Scientist: An exposed leucine sits on a strand of Protein ApaG, with an arginine close by. I have a helical minibinder aimed at that face.

The target is: MQHPTLHVDVHTHYLPHQSSPAQSQYRFAYTVRITNQGAQAAQIIARHWWIEDANNRTEQVRGLGIVGEQPLLEPGETYEYTSGCALQTPQGQMRGHYLCVTDEGDVFECAIAPFEFNTTAQDNVAEIHSPNQEARVLH

The starting binder is: SSDEEDEERSEEYIDFLEENLEDFEDQMDEYVDEGNIEGLKRLLKYMARLIRRNRDEFKESPELADRAIEILEELVDFLRKFRQ

Backbone model:
């Protein structure tokens, strides 16, 4: 991690109704939740993704902010969004970073550890686990 | 008509933003030549604020957004190089 002030959770799930396995078309959604755990406000100014399928074919995505927004996260704030990803294989992974600037002008990259796309039931089960704190209180 | 005047003002403002980005790039080049790391950081802060305050214009103009990404990536590369 370049700067530990932002915490990122990612959940993925397969979209069978938007996919065509017979034509090697596999579509996924991923939901990103970003929480500012630092003491300074931080703006997410740009993003850079690398997406790799099971045949090691890599694609890059670059953009300003997140889908046209420039989130400014105060300490303790969470920003959540969902976006899509298309692969030619039933498995793949995605990694990248956000470029971030604090309100004091410090720049840092918020690295996103590789996370997996998979058409198996595990991704659908992971979405079932995604309710907030109530679902996590299992004793 | 007001529609034509609004369109002309919008185009003028996008041109103004493009000029701001070019000025930022020129200033970046000067700071790099001088080794002025603090100047580069200030420039990044101002650029981030400009983009956020004008996010609608950056959404509406892909050329403006692409230009901003190019300048941001270059600025960050210089900051990383100077922090070795």
């Amino acid at each position: 991690m370049q700067h530990p002030t932002l915490h990122v959770d990612v959940h993925t799930h397969y979209l069978p109704h938007q996919s065509s396995p017979a034509q090697s078309q596999y579509r996924f959604a991923y939901t990103v939740r970003i929480t500012n755990q630092g003491a300074q406000a931080a703006q997410i100014i740009a993003r850079h993704w690398w997406i790799e399928d099971a045949n090691n074919r890599t694609e890059q995505v670059r953009g300003l902010g997140i889908v046209g927004e420039q989130p400014l996260l105060e300490p303790g704030e969470t920003y959540e969004y969902t976006s899509g990803c298309a692969l030619q294989t039933p498995q793949g992974q995605m990694r990248g970073h956000y470029l971030c600037v604090t309100d004091e002008g410090d720049v840092f990259e918020c690295a996103i550890a590789p996370f997996e796309f998979n058409t198996t039931a595990q991704d659908n089960v992971a979405e079932i686990h995604s309710p907030n704190q109530e679902a996590r209180v299992l004793h | 008509s007001s529609d034509e005047e609004d369109e002309e003002r919008s185009e003028e403002y996008i041109d103004f933003l493009e000029e701001n980005l070019e000025d930022f790039e020129d200033q970046m080049d000067e700071y790099v030549d001088e080794g002025n790391i603090e100047g580069l950081k200030r420039l990044l802060k101002y650029m981030a604020r400009l983009i956020r305050r004008n996010r609608d214009e950056f959404k509406e103009s892909p050329e403006l957004a692409d230009r901003a990404i190019e300048i941001l990536e270059e600025l960050v590369d210089f900051l990383r190089k100077f922090r070795q």

How do they meet?

Colleague: That leucine is target Leu64, surrounded by Ile51 and Phe58 from the binder's second helix and Ala65, Ala68 and Ile69 from its third. All structures and outcomes here are computed, and none is confirmed by experiment.

Scientist: With that binder as the working design, what does Arg52Ser + Glu73Arg do?

Colleague: Predicted affinity decreases sharply, and no reliable pose emerges. Binder Arg52 originally hydrogen-bonds to the backbone of target Gln70, while binder Glu73 forms a salt bridge with target Arg62. Reversing that charge probably turns attraction into repulsion, though either swap could be responsible.

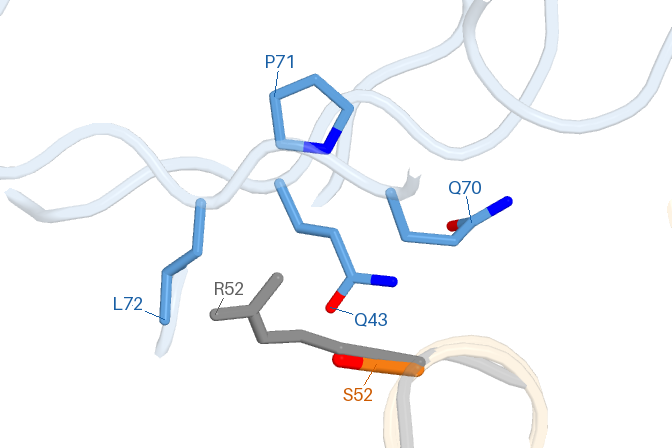
Arg52Ser overlaid on the earlier pose, with the old side chain gray, the new one orange, and target Gln43, Gln70 and Leu72 blue. Here and below, any dashes link polar atoms that lie close in one sampled model; the discussion ignores those that don't recur across predictions.

Scientist: And Lys41Gln + Arg52Val + Lys59Ala + Val76Lys?

Colleague: This mutant is predicted to diminish binding. The new Lys76 pairs with target Glu109, but Val52 keeps only target Gln43 among the arginine's partners. The binder also shifts, and its Leu44 loses target Val101.

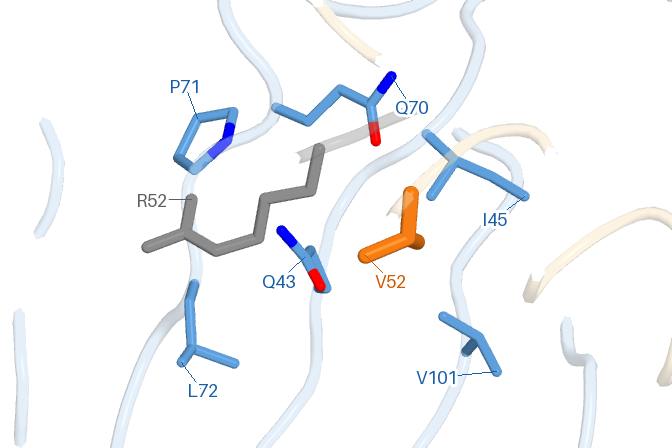
Arg52Val with target Gln43, Gln70 and Leu72.

Scientist: What about Leu44Met + Ala65Phe + Glu73Asp + Leu79Met?

Colleague: It is predicted to be very damaging, leaving the binder's placement uncertain. In the working design, Leu44 rests on target Val101 and Val107. Flexible methionine might fit there less well, or phenylalanine might crowd target Leu64.

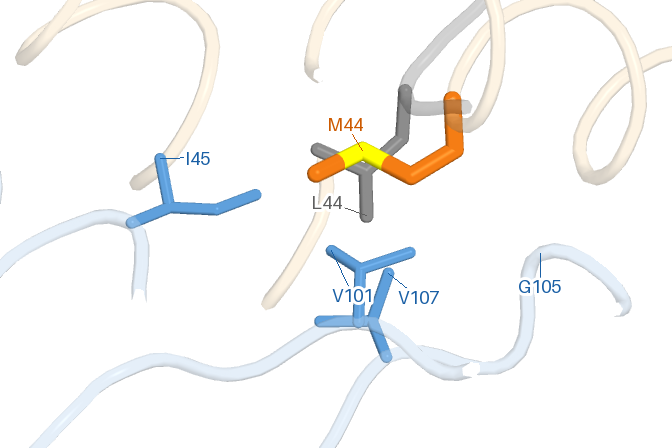
Leu44Met with target Val101, Gly105 and Val107.

Scientist: How does Lys45Arg + Arg52Leu + Phe58Ile + Lys59Pro fare?

Colleague: Predicted affinity decreases greatly. Leu52 packs against target Gln43, Ile45 and Gln70, but the pose moves, and hydrogen bonds to the target backbone at Asp103 and Gln70 disappear. Proline may also strain the second helix.

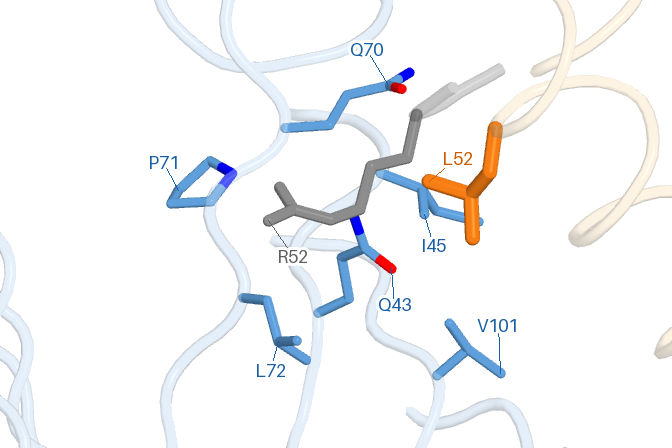
Arg52Leu with target Gln43, Ile45 and Gln70.

Scientist: Lys41Glu + Phe58Leu + Ala68Leu + Glu73Asp?

Colleague: That is predicted to be very harmful, with no dependable docking. Binder Phe58 and Ala68 both touch target Leu64, so shrinking one and enlarging the other may spoil the fit. Aspartate also shortens the reach toward target Arg62.

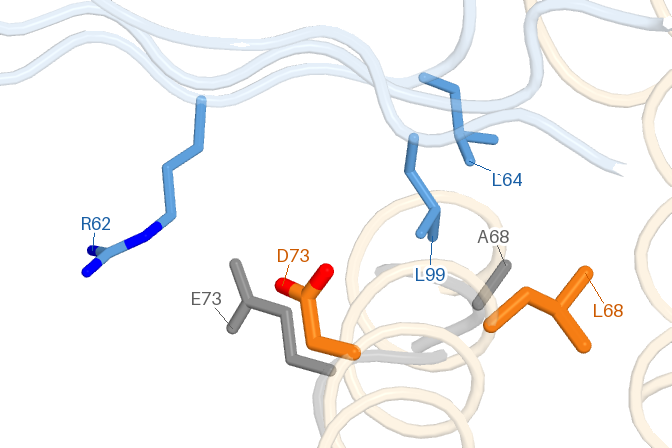
Glu73Asp and Ala68Leu overlaid on the earlier pose, with target Arg62, Leu64 and Leu99.

Scientist: What about Ala68Gly + Glu73Asp?

Colleague: The pair is predicted to diminish binding severely, and the complex is unresolved. Glycine removes a methyl group from beside target Leu64 and tends to loosen helices. Aspartate keeps the charge but may fall short of target Arg62.

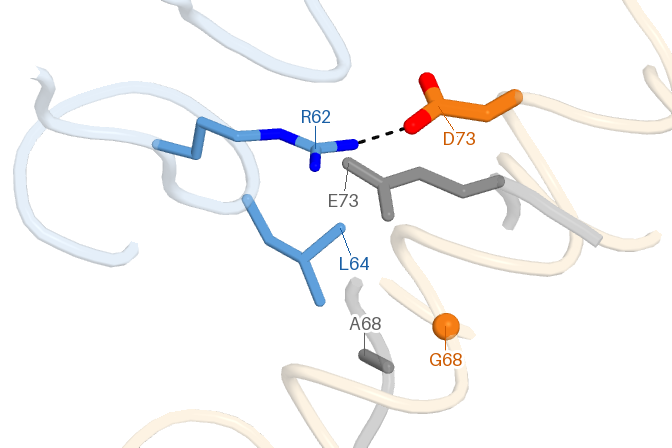
Glu73Asp and Ala68Gly with target Arg62 and Leu64.

Scientist: And Lys45Ile + Ala48Gly + Ile51Asp + Arg52Gln, along the second helix?

Colleague: Predicted affinity decreases steeply, without a trustworthy pose. Binder Ile51 normally lies against target Ile45, Leu64 and Gln70. Burying a charge on that largely greasy patch is probably costly, although the other swaps may contribute.

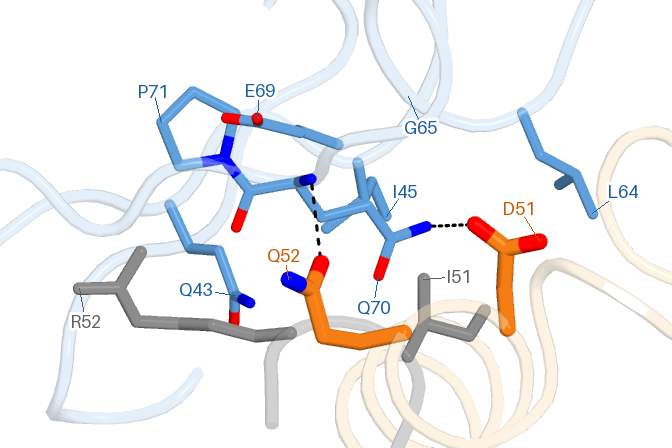
Ile51Asp and Arg52Gln with target Gln43, Ile45, Leu64 and Gln70.

Scientist: What happens with Lys41Gln + Leu44Val + Val76Lys + Arg80Glu?

Colleague: Predicted affinity increases, and this becomes the working design. Where Lys41 only grazes target Gly105, Gln41 packs against it and hydrogen-bonds to target Asp106. Val44 keeps target Val101 and Val107 and adds Gly105. Lys76 gives up target Leu99 and lies along Val107, Phe108 and Glu109, a stretch that plausibly suits its long stem and positive tip. Binder position 80 makes no lasting contact either way. Hydrogen bonds from binder Ala48 to target Gln43 and from binder Arg52 to target Gln70 are lost, and no single swap can claim the net gain.

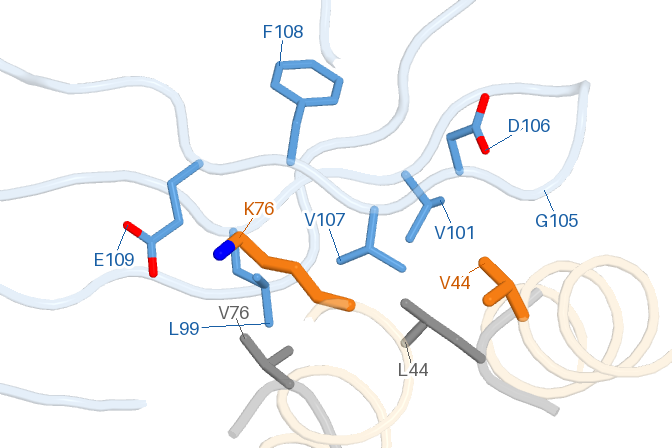
Leu44Val and Val76Lys with target Val101, Gly105, Val107, Phe108 and Glu109.

Scientist: From there, what does Ala48Gly + Phe58Trp + Ile69Thr + Glu80Lys do?

Colleague: It is predicted to be highly damaging, with no settled placement. Binder Ile69 covers target Ala46, Gly63 and Leu64, and smaller, polar threonine probably covers them poorly. Tryptophan may also be too bulky beside target Leu64.

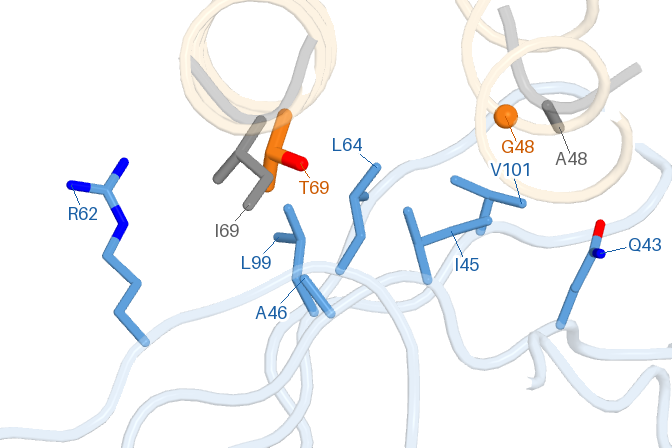
Ile69Thr and Ala48Gly overlaid on the earlier pose, with target Gln43, Ala46 and Leu64.

Scientist: Arg52Asn + Lys59Met + Ala65Met + Ile69Asn?

Colleague: Predicted affinity decreases drastically, and the pose is unreliable. Binder Ala65 and Ile69 both meet target Leu64, so added bulk at one and polarity at the other could disrupt that cluster. Arg52's hydrogen bond to target Gln43 is also at risk.

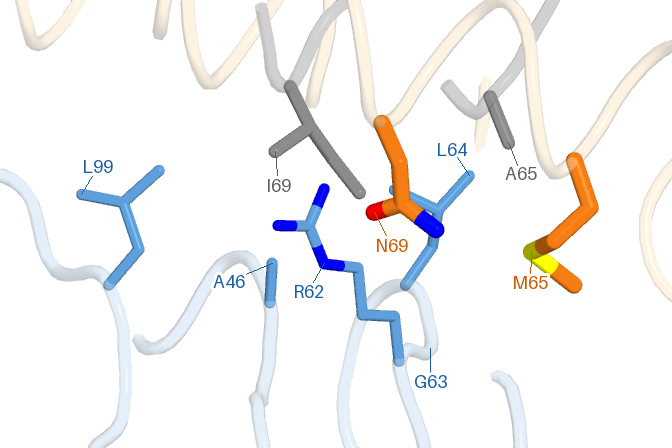
Ile69Asn and Ala65Met with target Ala46, Gly63 and Leu64.

Scientist: How about Ile51Arg + Arg83Val?

Colleague: This mutant is predicted to be very harmful and yields no credible complex. The first swap puts a charge where isoleucine meets target Leu64, and the second removes a salt bridge with target Asp106. Either could explain it.

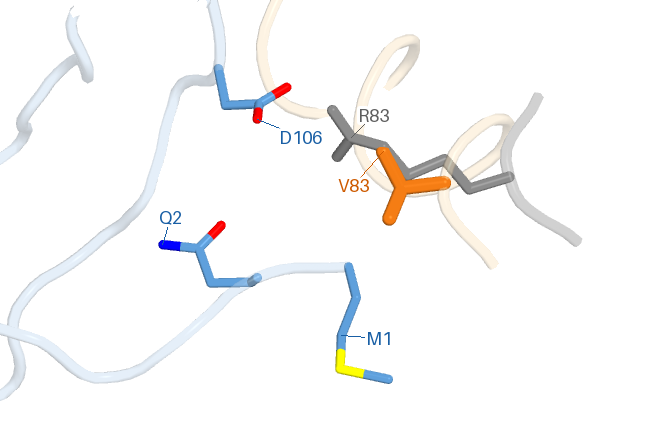
Arg83Val overlaid on the earlier pose, with target Met1, Gln2 and Asp106.

Scientist: And Phe58Met + Leu72Pro?

Colleague: Together they are predicted to diminish binding greatly, leaving the docking uncertain. The binder's Leu72 rests on target Leu99, and proline there probably distorts the third helix. Methionine also removes the aromatic ring from beside target Leu64.

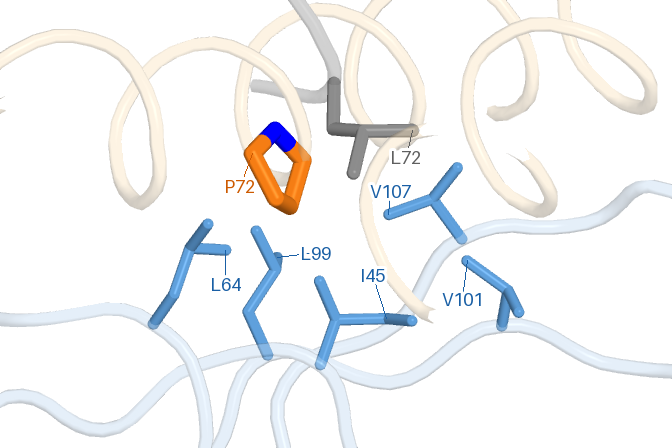
Leu72Pro overlaid on the earlier pose, with target Ile45, Leu64 and Leu99.

Scientist: What does Gln41Thr + Arg83Asn do?

Colleague: Predicted affinity decreases sharply. Thr41 still touches target Gly105 but lacks the hydrogen bond to target Asp106. Asn83 loses the salt bridge to that same aspartate and merely brushes target Met1. That suggests the aspartate is a valuable polar anchor.

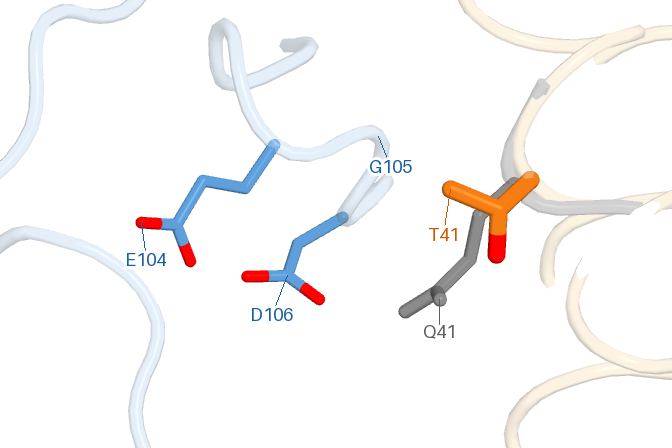
Gln41Thr with target Glu104, Gly105 and Asp106.

Scientist: Val44Ile + Ala48Glu + Ile69Val + Glu70Gly?

Colleague: The set is predicted to be severely damaging, with no convincing pose. Binder Ala48 sits near target Ile45 and Val101, an unlikely home for a charge. Val69 offers less surface to target Leu64, and glycine may weaken the third helix.

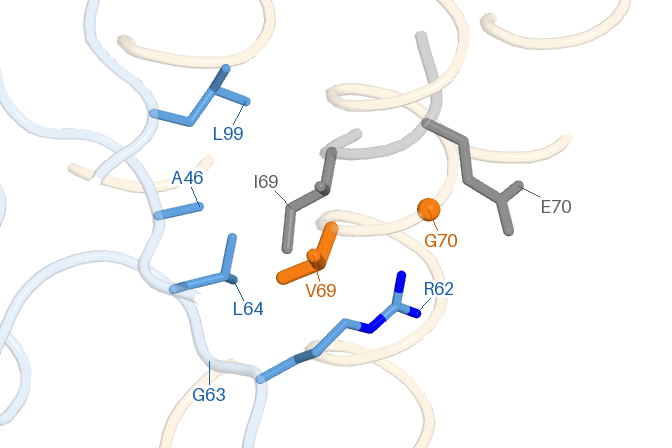
Ile69Val and Glu70Gly with target Ala46, Arg62 and Leu64.

Scientist: How does Arg52Leu + Arg55Ala + Glu73Ser + Lys76Glu come out?

Colleague: Predicted affinity decreases a great deal. Ser73 reduces the salt bridge with target Arg62 to a hydrogen bond. Glu76 hydrogen-bonds to target His97 but sits near target Glu109, which probably repels it. The binder shifts, and its Gln41 lets go of target Gly105 and Asp106.

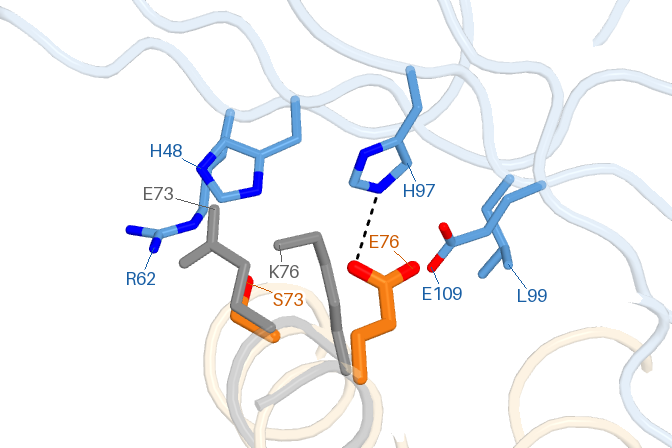
Lys76Glu and Glu73Ser with target Arg62, His97 and Glu109, the old binder overlaid on the new pose.

Scientist: And Glu38Arg + Arg52Val?

Colleague: This mutant is predicted to boost binding and becomes the working design. Val52 trades a hydrogen bond with target Gln43 for packing against target Gln70, while binder position 38 has no stable contact before or after. The contacts don't clearly explain the gain. Arg52Val also appears in an earlier losing mutant, so its companions seem to matter.

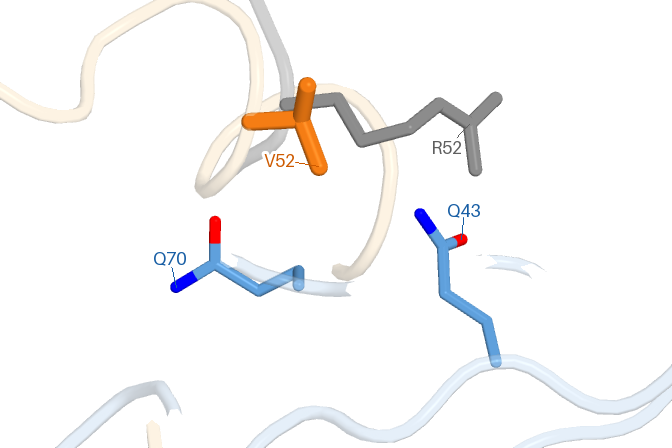
Arg52Val with target Gln43 and Gln70.

Scientist: What about Val44Asn + Ala48Leu?

Colleague: It is predicted to be very harmful, and the binder finds no reliable position. Asparagine brings a polar amide to where valine meets target Val101 and Val107. Leucine may overfill the space near target Gln43 and Ile45.

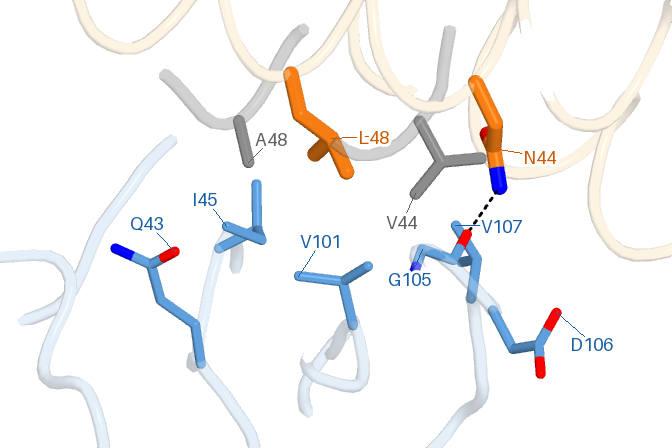
Val44Asn and Ala48Leu with target Gln43, Ile45, Val101 and Val107.

Scientist: Ile51Leu + Ala65Phe + Glu70Asp + Lys76Tyr?

Colleague: Predicted affinity decreases steeply, with the pose in doubt. Leucine and phenylalanine may distort the packing around target Leu64, and tyrosine removes the positive charge beside target Glu109.

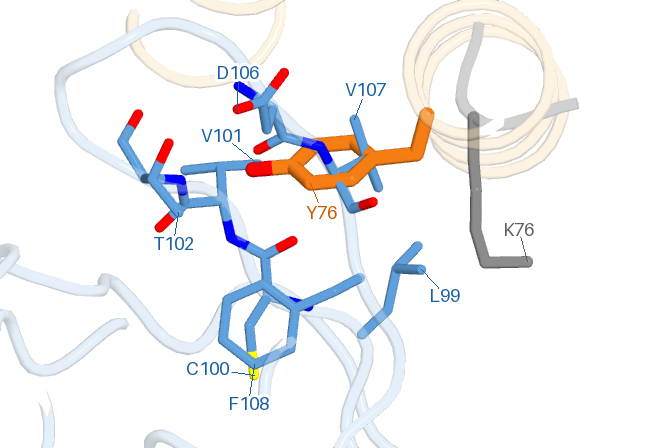
Lys76Tyr overlaid on the earlier pose, with target Leu99, Val107 and Phe108.

Scientist: Which design is best overall?

Colleague: The one carrying Glu38Arg + Lys41Gln + Leu44Val + Arg52Val + Val76Lys + Arg80Glu. Its predicted affinity is far above the starting binder's, and its interface is modelled with confidence.

Its sequence is: SSDEEDEERSEEYIDFLEENLEDFEDQMDEYVDEGNIRGLQRLVKYMARLIVRNRDEFKESPELADRAIEILEELKDFLEKFRQ

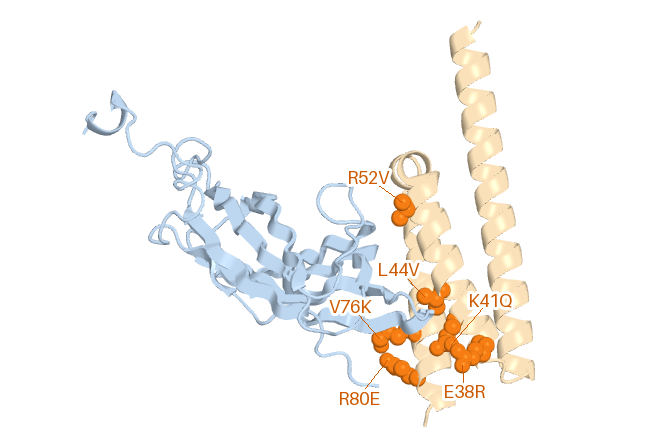
The final complex, with the target pale blue, the binder pale orange and side chains that differ from the start as orange spheres.

Scientist: So what does this target want from a binder?

Colleague: The predictions favor a closely fitted hydrophobic center: binder Ile51, Phe58, a small Ala65 and Ile69 around target Leu64, binder Leu72 on target Ile45 and Leu99, and binder Val44 on target Val101 and Val107. Around it they favor complementary polar groups with enough reach: Glu73 for target Arg62, Gln41 and Arg83 for target Asp106, and Lys76 beside target Glu109. Binder position 52 can do without its arginine.

They disfavor polar or charged groups in that center, extra bulk at binder positions 48 and 65, a shorter or positive residue at 73, an acid at 76, and glycine or proline within the helices. Every mutant combines swaps, so each of these preferences remains an inference.